The surface this nanobody covers on the addiction module toxin RelE, from the Bacteroidota/Chlorobiota group, is built mainly from a strand near the start of the chain and two helical stretches. It mixes hydrophobic side chains with histidines, arginines and lysines. Every structure and outcome here is computed, and none comes from a measurement.

The target sequence is: MAKRVIWSHQAHINRKEILQYWNERNKSNQYSRKLNELIKNAVIQISIFPKIGIPTDFEDVRCKTLKDYRIFYKEESDTISILSIWDCRKNPDEIKKIL

The starting nanobody, numbered sequentially along its chain instead of by an antibody scheme, is: QVQLQESGGGLVMTGGSLRLSCAVSGRTFDDLVVAWFRQAPGKEREFVSGMYPVGSPTYSADSVKDRFTISRDKTKNTVYLQMNSLKPEDTAVYYCAASVNPAIIDIYDPDDYDYWGQGTQVTVSS

Predicted starting complex, target first:
């Protein structure tokens, strides 16, 4: 059974900023629409298979890779919390600030 | 089909309080994600506060989390937004929204909500 997904405000902001970046870069929303579907599908996979991501240094936090992004999430008894979405092309030292 | 009707808006002085109501009809709201959004002139709709179906916590935007409280009354099939310590920045049209697909909803995202009320104006004067 799929667990209920709870988006953190940080992860919501991350997703919107990522989509906006591609809209601005491409002057079109064609790619950002496709990327949003891929993100939503990855979240569905996490909800069905919570152990699909790799463990991180943070307790109970796992990470699933999607293209150039990493989705950080935490499994709880009845829910999956989506904590952040990180652009792997950014400075890796900044990942710790959003976890 | 779900129908939402907001009420309780009006003019209030800075520091005052209002309680908004959202009457839900057409379906039991036990299965719904329900949220309040607001839109000031010239701005996009922004999340105010939302609640998942029974057994889950409520969520509020940082700008209102200490002042606004979302709640529901199952017997009246109604969702409330209690707004305290109101500021001029809270002036907006407030909308009630609902989603019938709670499994993967991004509660902050207005695009994830299927049903919307018509809105109720809240005006906070100095």

The binder's CDR2 loop lies against target Arg4 and Ile6 on the strand, while its CDR3 loop reaches from the strand across to the helices. Each step makes one change to the incumbent, the best design so far.

Binder Asp106, in CDR3, rests against target Trp7 and His12, hydrogen bonds to that histidine and forms a salt bridge with Arg15. Does changing aspartate 106 to glutamate enhance affinity, reduce it or leave it alone? It greatly reduces predicted affinity, and no reliable binding arrangement emerges. The charge is the same, so the extra methylene probably pushes the carboxylate out of a closely fitted position.

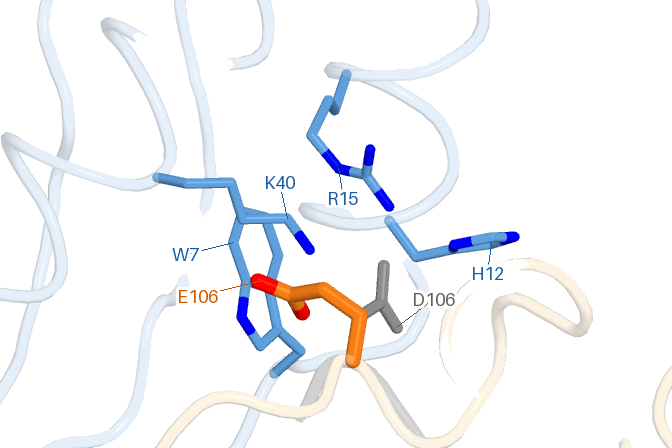
Aspartate 106 (gray) to glutamate (orange), laid onto the earlier design's pose, with target Trp7, His12, Arg15 and Lys40 in blue. These views use one predicted model apiece and draw its polar contacts as dashes; only those that persist from model to model count as bonds in the text.

In CDR2, binder Tyr59 leans on target Ile6. What does changing tyrosine 59 to tryptophan do to the interaction? It loosens the modelled interaction severely, leaving the binder's placement uncertain. The larger double ring may be hard to accommodate beside the strand, and tyrosine stays.

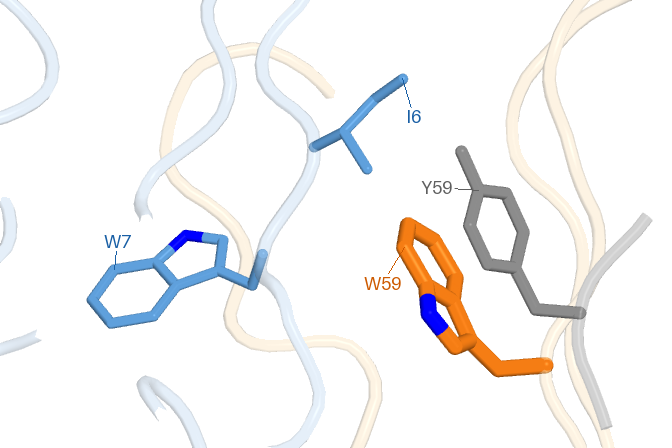
Tyrosine 59 to tryptophan, beside target Ile6 and Trp7.

Binder Ile104, in CDR3, sits against Ile44 on a target helix. Does changing isoleucine 104 to alanine undermine what the incumbent does well? No, it is predicted to build on it, and this variant becomes the incumbent. Alanine still reaches target Ile44, which suggests that a methyl group is enough here and may let the loop settle more comfortably.

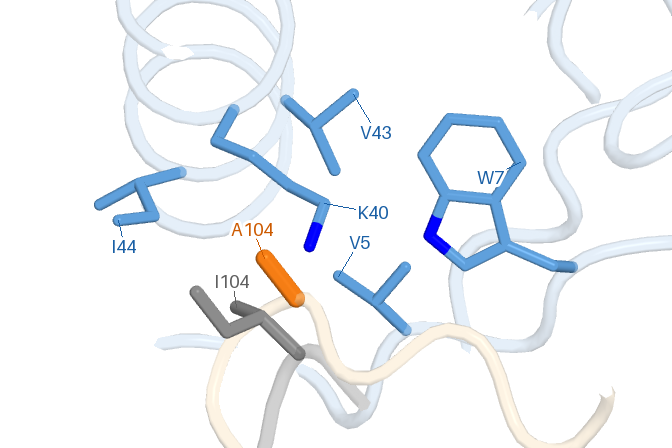
Isoleucine 104 to alanine, among target Val5, Trp7, Lys40, Val43 and Ile44.

Further along CDR3, Tyr108 lies across target Ser8, His9 and His12, where the strand gives way to a helix. Should tyrosine 108 to proline count as a downgrade? Yes, a large predicted downgrade, with no dependable model of the complex. Proline both removes the aromatic ring and constrains the backbone, and either could be responsible.

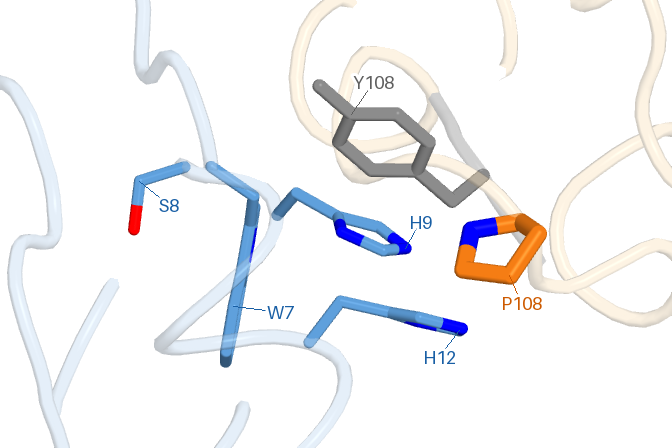
Tyrosine 108 to proline, laid onto the earlier pose, with target Trp7, Ser8, His9 and His12.

The binder's new Ala104 touches target Ile44. Could changing alanine 104 to tyrosine boost binding? No, binding is expected to fall sharply, and the binder finds no convincing position. A site that prefers alanine to isoleucine probably has no room for an aromatic ring.

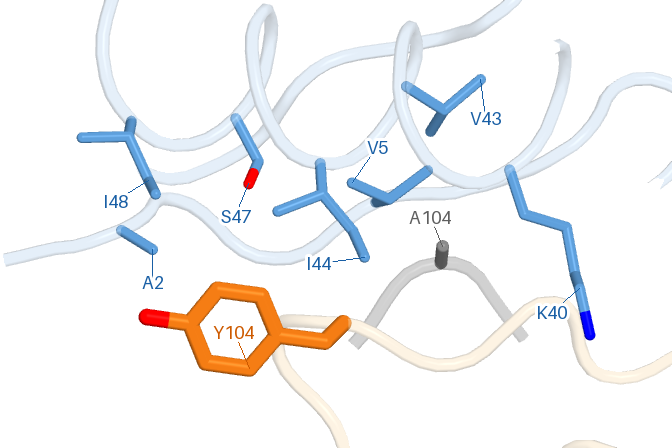
Alanine 104 to tyrosine, with nearby target residues including Val5, Lys40, Val43 and Ile44.

Suppose we change tyrosine 108 to serine, replacing the ring that covers target Ser8, His9 and His12. Would that be an upgrade? No, it is a steep computed downgrade, without a trustworthy bound structure. Serine imposes none of proline's backbone restrictions, so the missing ring looks like the shared problem.

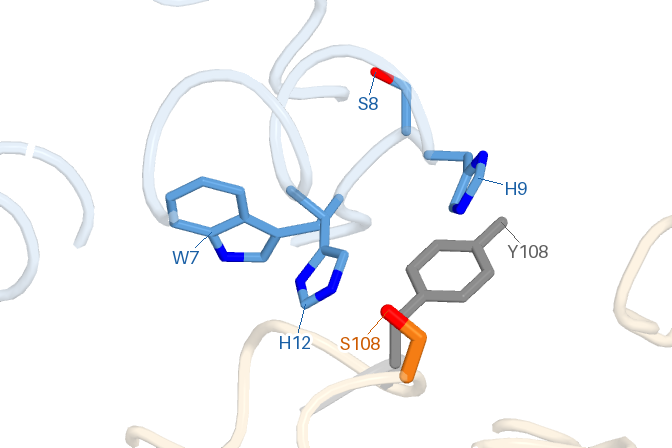
Tyrosine 108 to serine, laid onto the earlier pose, with target Trp7, Ser8, His9 and His12.

Back at the binder's contact with target Ile44, is alanine 104 to glutamate affinity-enhancing, affinity-reducing or neutral? It is predicted to be strongly affinity-reducing, and how the variant would dock is unclear. Although target Lys40 is nearby, glutamate probably brings too much bulk, and a charge, into a tight hydrophobic spot. Alanine stays.

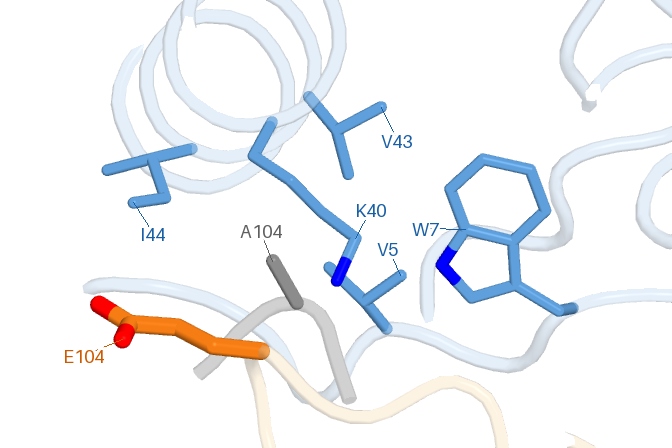
Alanine 104 to glutamate, laid onto the earlier pose, with target Val5, Trp7, Lys40, Val43 and Ile44.

In the incumbent, Tyr59 only grazes target Ile6. What does tyrosine 59 to isoleucine do to the interaction? Nothing notable: the modelled interaction holds, and the incumbent is unchanged. Isoleucine makes no persistent contact with the target, so the tyrosine's light touch seems to contribute little.

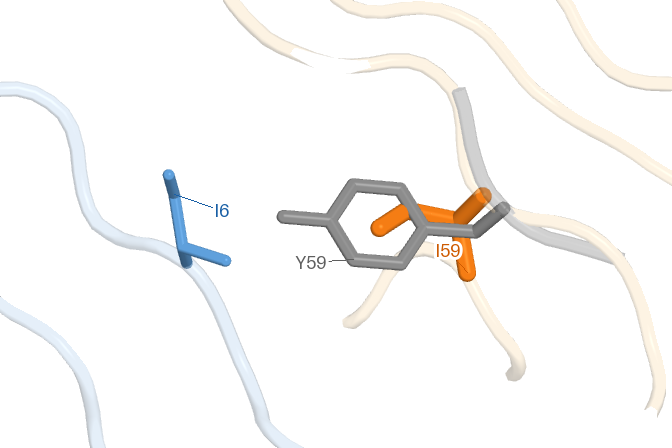
Tyrosine 59 to isoleucine, with target Ile6.

Also in CDR2, Ser56 hydrogen bonds to target Arg4. Does serine 56 to glutamine undermine the incumbent? No, it keeps pace in predicted binding, though it is not carried forward. Glutamine lies against Arg4 in place of the hydrogen bond, and the two kinds of contact appear to be worth about the same.

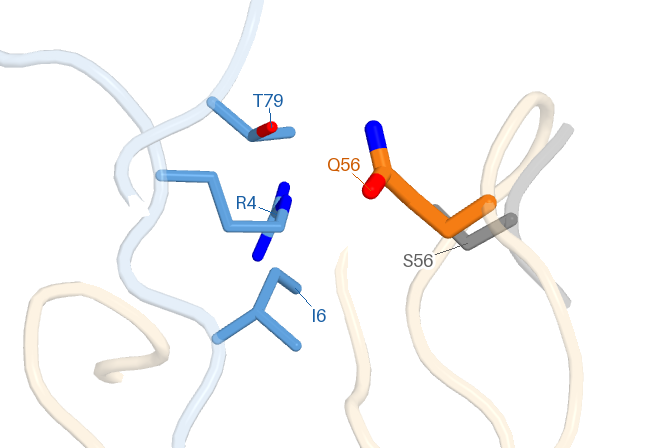
Serine 56 to glutamine, near target Arg4, Ile6 and Thr79.

Binder Tyr108 still spans target Ser8, His9 and His12. Is tyrosine 108 to glutamine a downgrade from the incumbent? Yes, the prediction is much worse. Glutamine hydrogen bonds to target His9 and the backbone of Trp7, and touches His12. Elsewhere, binder Tyr52 gains a hydrogen bond to the backbone of target Val5, and binder Ser56 settles against target Arg4. These new contacts apparently cannot replace a broad aromatic face against the histidines.

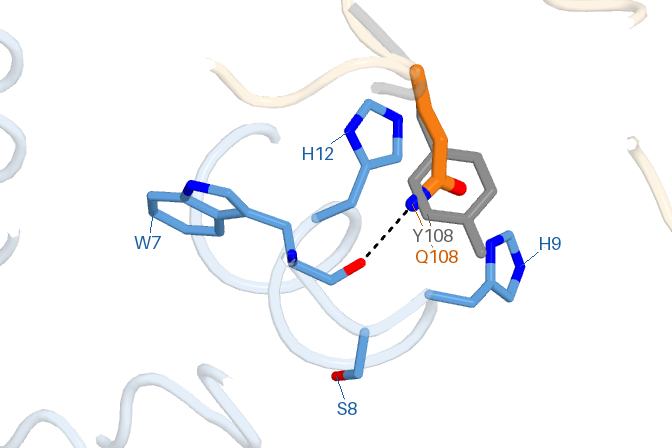
Tyrosine 108 to glutamine, with target Trp7, Ser8, His9 and His12.

Binder Asp112, in CDR3, forms a salt bridge with target Lys40. Could aspartate 112 to methionine strengthen binding? No, it is expected to weaken binding greatly, and no well-defined complex results. Methionine cannot answer the lysine's positive charge, so the lost pairing is the likely cause.

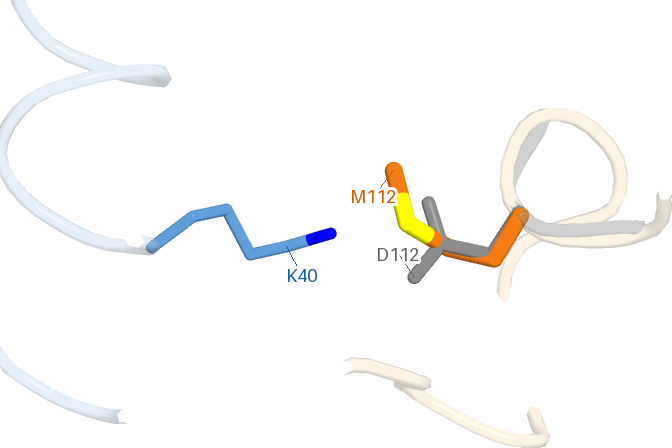
Aspartate 112 to methionine, laid onto the earlier pose, with target Lys40.

Binder Pro102, in CDR3, has no lasting contact with the target. If we change proline 102 to arginine, is that an upgrade? Yes, a predicted upgrade, and Arg102 joins Ala104 in the incumbent. Arginine makes no lasting contact either, so the contacts do not explain the gain.

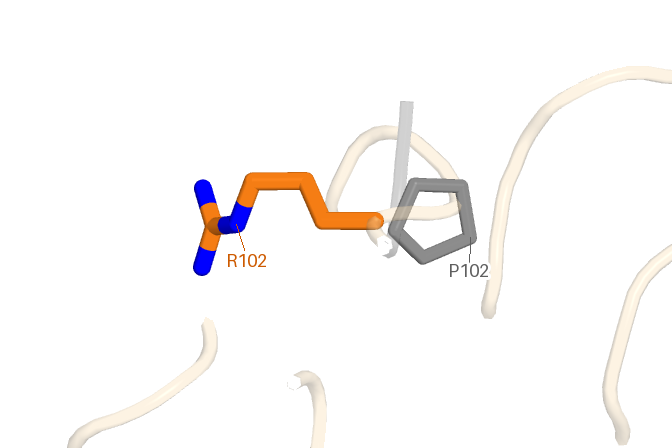
Proline 102 to arginine, with no target residue close enough to be drawn.

Binder Tyr59 continues to brush target Ile6. Does tyrosine 59 to phenylalanine raise affinity, lower it or prove neutral? The computed effect is neutral, so tyrosine remains. Phenylalanine rests more fully on Ile6 without any clear benefit. The hydroxyl seems dispensable, and of the replacements tried here only the bulkier tryptophan is costly.

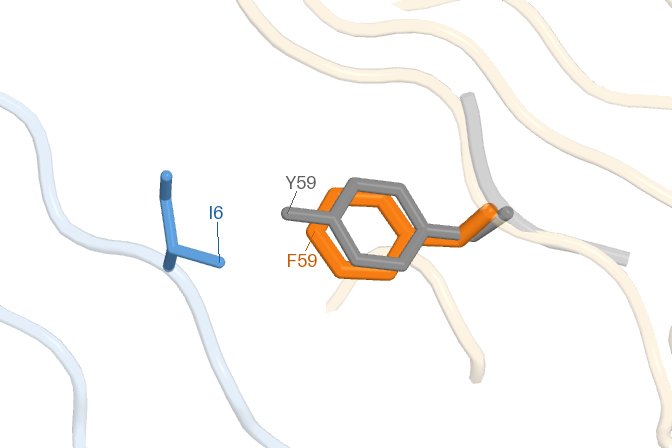
Tyrosine 59 to phenylalanine, beside target Ile6.

Binder Asp109, in CDR3, makes salt bridges with Arg15 and Lys16 on a target helix. What happens to the interaction on changing aspartate 109 to leucine? It is predicted to loosen drastically, with no settled binding mode. Leucine is roughly similar in shape but uncharged, which points to the carboxylate as the feature these basic residues favor.

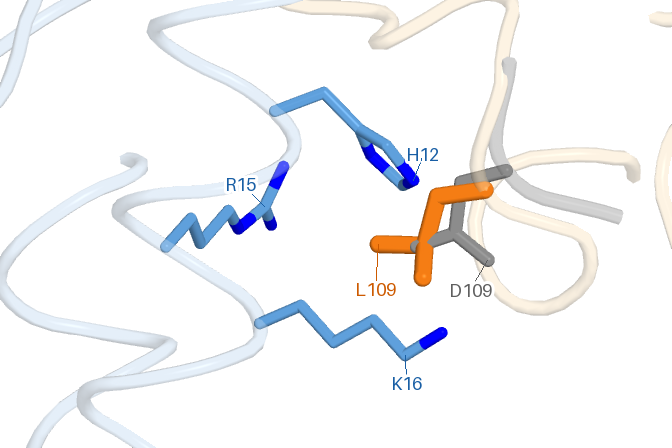
Aspartate 109 to leucine, with target His12, Arg15 and Lys16.

Binder Asp106 remains tucked against target Trp7 and His12 and paired with Arg15. Does aspartate 106 to methionine undermine the incumbent? Yes, it badly undermines predicted binding, and the binder cannot be placed with confidence. Methionine might offer surface to the rings, but it cannot reproduce the carboxylate's salt bridge and hydrogen bond, which probably accounts for the loss.

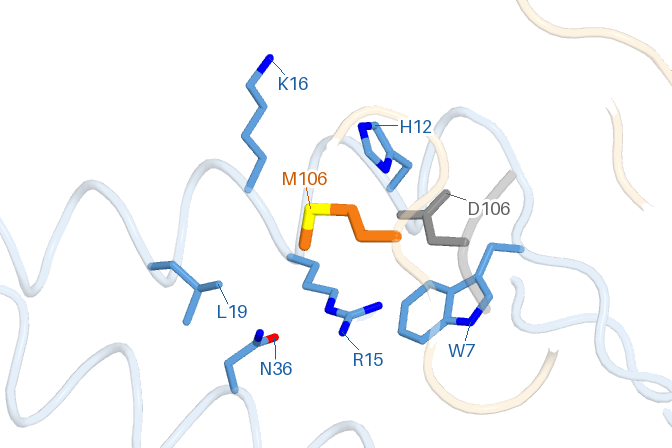
Aspartate 106 to methionine, with surrounding target residues including Trp7, His12, Arg15 and Lys16.

In CDR2, Pro53 just skims target Arg4. Should proline 53 to alanine be considered a downgrade? No, it is computed to be a lateral move, and the incumbent stands. Alanine skims Arg4 as lightly as proline does, while binder Ala104 picks up a contact with target Val43. The loop does not appear to need proline's rigidity here.

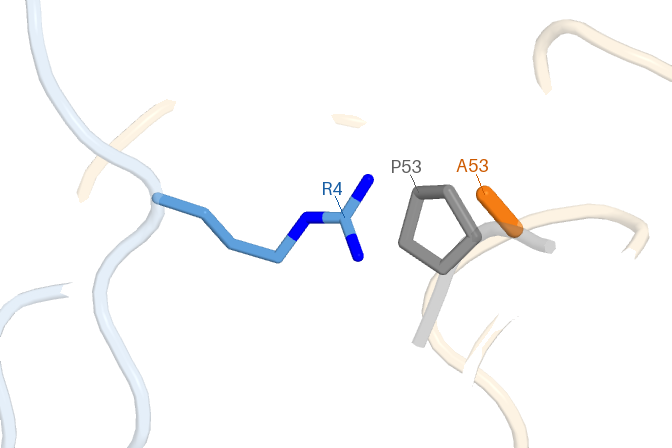
Proline 53 to alanine, near target Arg4.

At that same faint contact with target Arg4, could proline 53 to tryptophan boost binding? Yes, predicted binding improves, and Trp53 is carried forward. The tryptophan lies against Arg4, binder Tyr52 gives up its own contact with that arginine, and binder Ala104 again reaches target Val43. Because the Val43 contact also appears in the neutral alanine variant, the indole is the likelier source of the gain: a broad, electron-rich ring is a good partner for arginine.

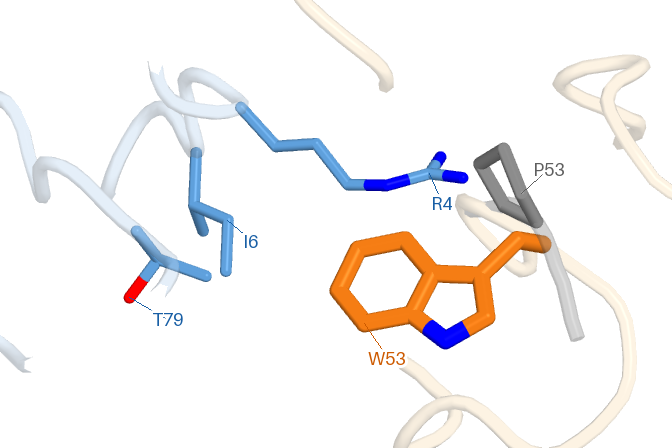
Proline 53 to tryptophan, with target Arg4, Ile6 and Thr79.

Suppose we change aspartate 106 to alanine, where the binder touches target Trp7, hydrogen bonds to His12 and pairs with Arg15. Would that be an upgrade? No, it is a major predicted downgrade. Alanine still touches Trp7 and His12 but loses the polar interactions, and binder Asp112 takes up a salt bridge with target Arg15. Binder Ala104 also loses its backbone hydrogen bonds to target Trp7 and Lys40 and its contact with Val43. The aspartate therefore seems to help seat the neighboring stretch of loop as well.

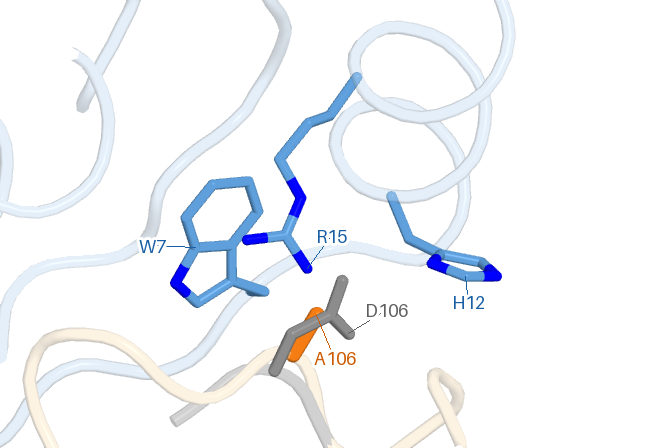
Aspartate 106 to alanine, with target Trp7, His12 and Arg15.

In the incumbent, Asp109 rests on target His12 while bridging to Arg15 and Lys16. Does aspartate 109 to proline enhance affinity, reduce it or make no difference? It reduces predicted affinity by a wide margin and gives no credible docked arrangement. As with leucine, the lost charge is the probable cause, and proline may also distort the loop.

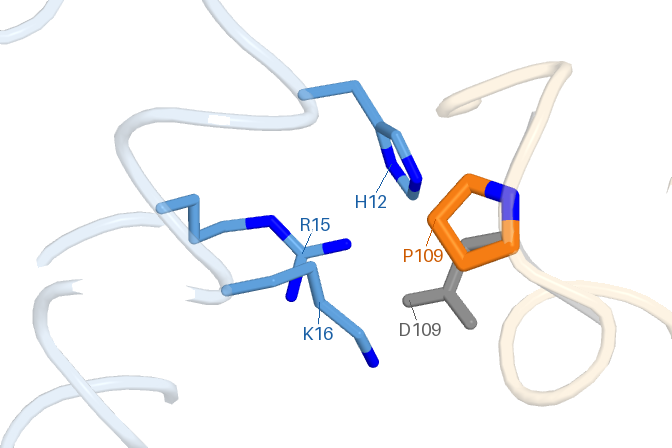
Aspartate 109 to proline, laid onto the earlier pose, with target His12, Arg15 and Lys16.

The best design overall combines isoleucine 104 to alanine, proline 102 to arginine and proline 53 to tryptophan. It is predicted to be far better than the starting nanobody, and its interface is modelled with confidence.

Its sequence is: QVQLQESGGGLVMTGGSLRLSCAVSGRTFDDLVVAWFRQAPGKEREFVSGMYWVGSPTYSADSVKDRFTISRDKTKNTVYLQMNSLKPEDTAVYYCAASVNRAAIDIYDPDDYDYWGQGTQVTVSS

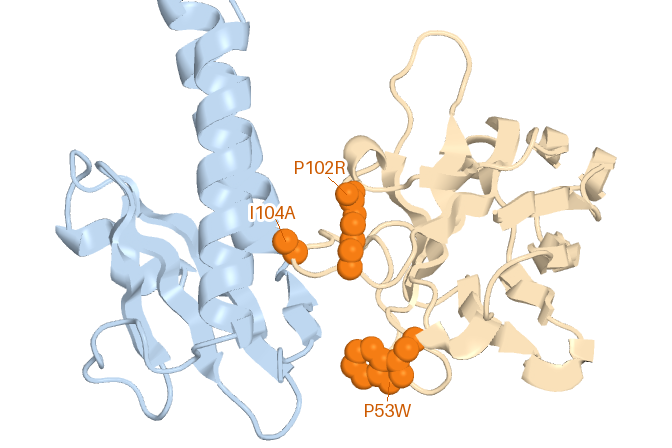
The whole final complex, with the target in pale blue, the binder in pale orange and the side chains that differ from the start as orange spheres.

Against this face of RelE, the predictions favor a CDR3 that meets the basic helices with acidic side chains. Binder Asp106 pairs with target His12 and Arg15, binder Asp109 with target Arg15 and Lys16, and binder Asp112 with target Lys40. Every uncharged replacement tried at these positions fares much worse, and at 106 even glutamate does. In the final model, binder Asp111 and Asp31 also form salt bridges, with target Lys16 and Arg4 respectively, though no step tests them.

Around those charges, the predictions favor tyrosine at binder position 108 over the target's histidines, a small alanine at 104 against target Val43 and Lys40, and tryptophan at 53 against target Arg4. Arginine at binder position 102 helps for reasons the contacts leave open, while 56 and 59 tolerate some variation. The changes to avoid are stripping or lengthening the tested aspartates, trading the ring at 108 for proline or a smaller polar side chain, putting a bulky or acidic residue at 104, and enlarging 59 to tryptophan.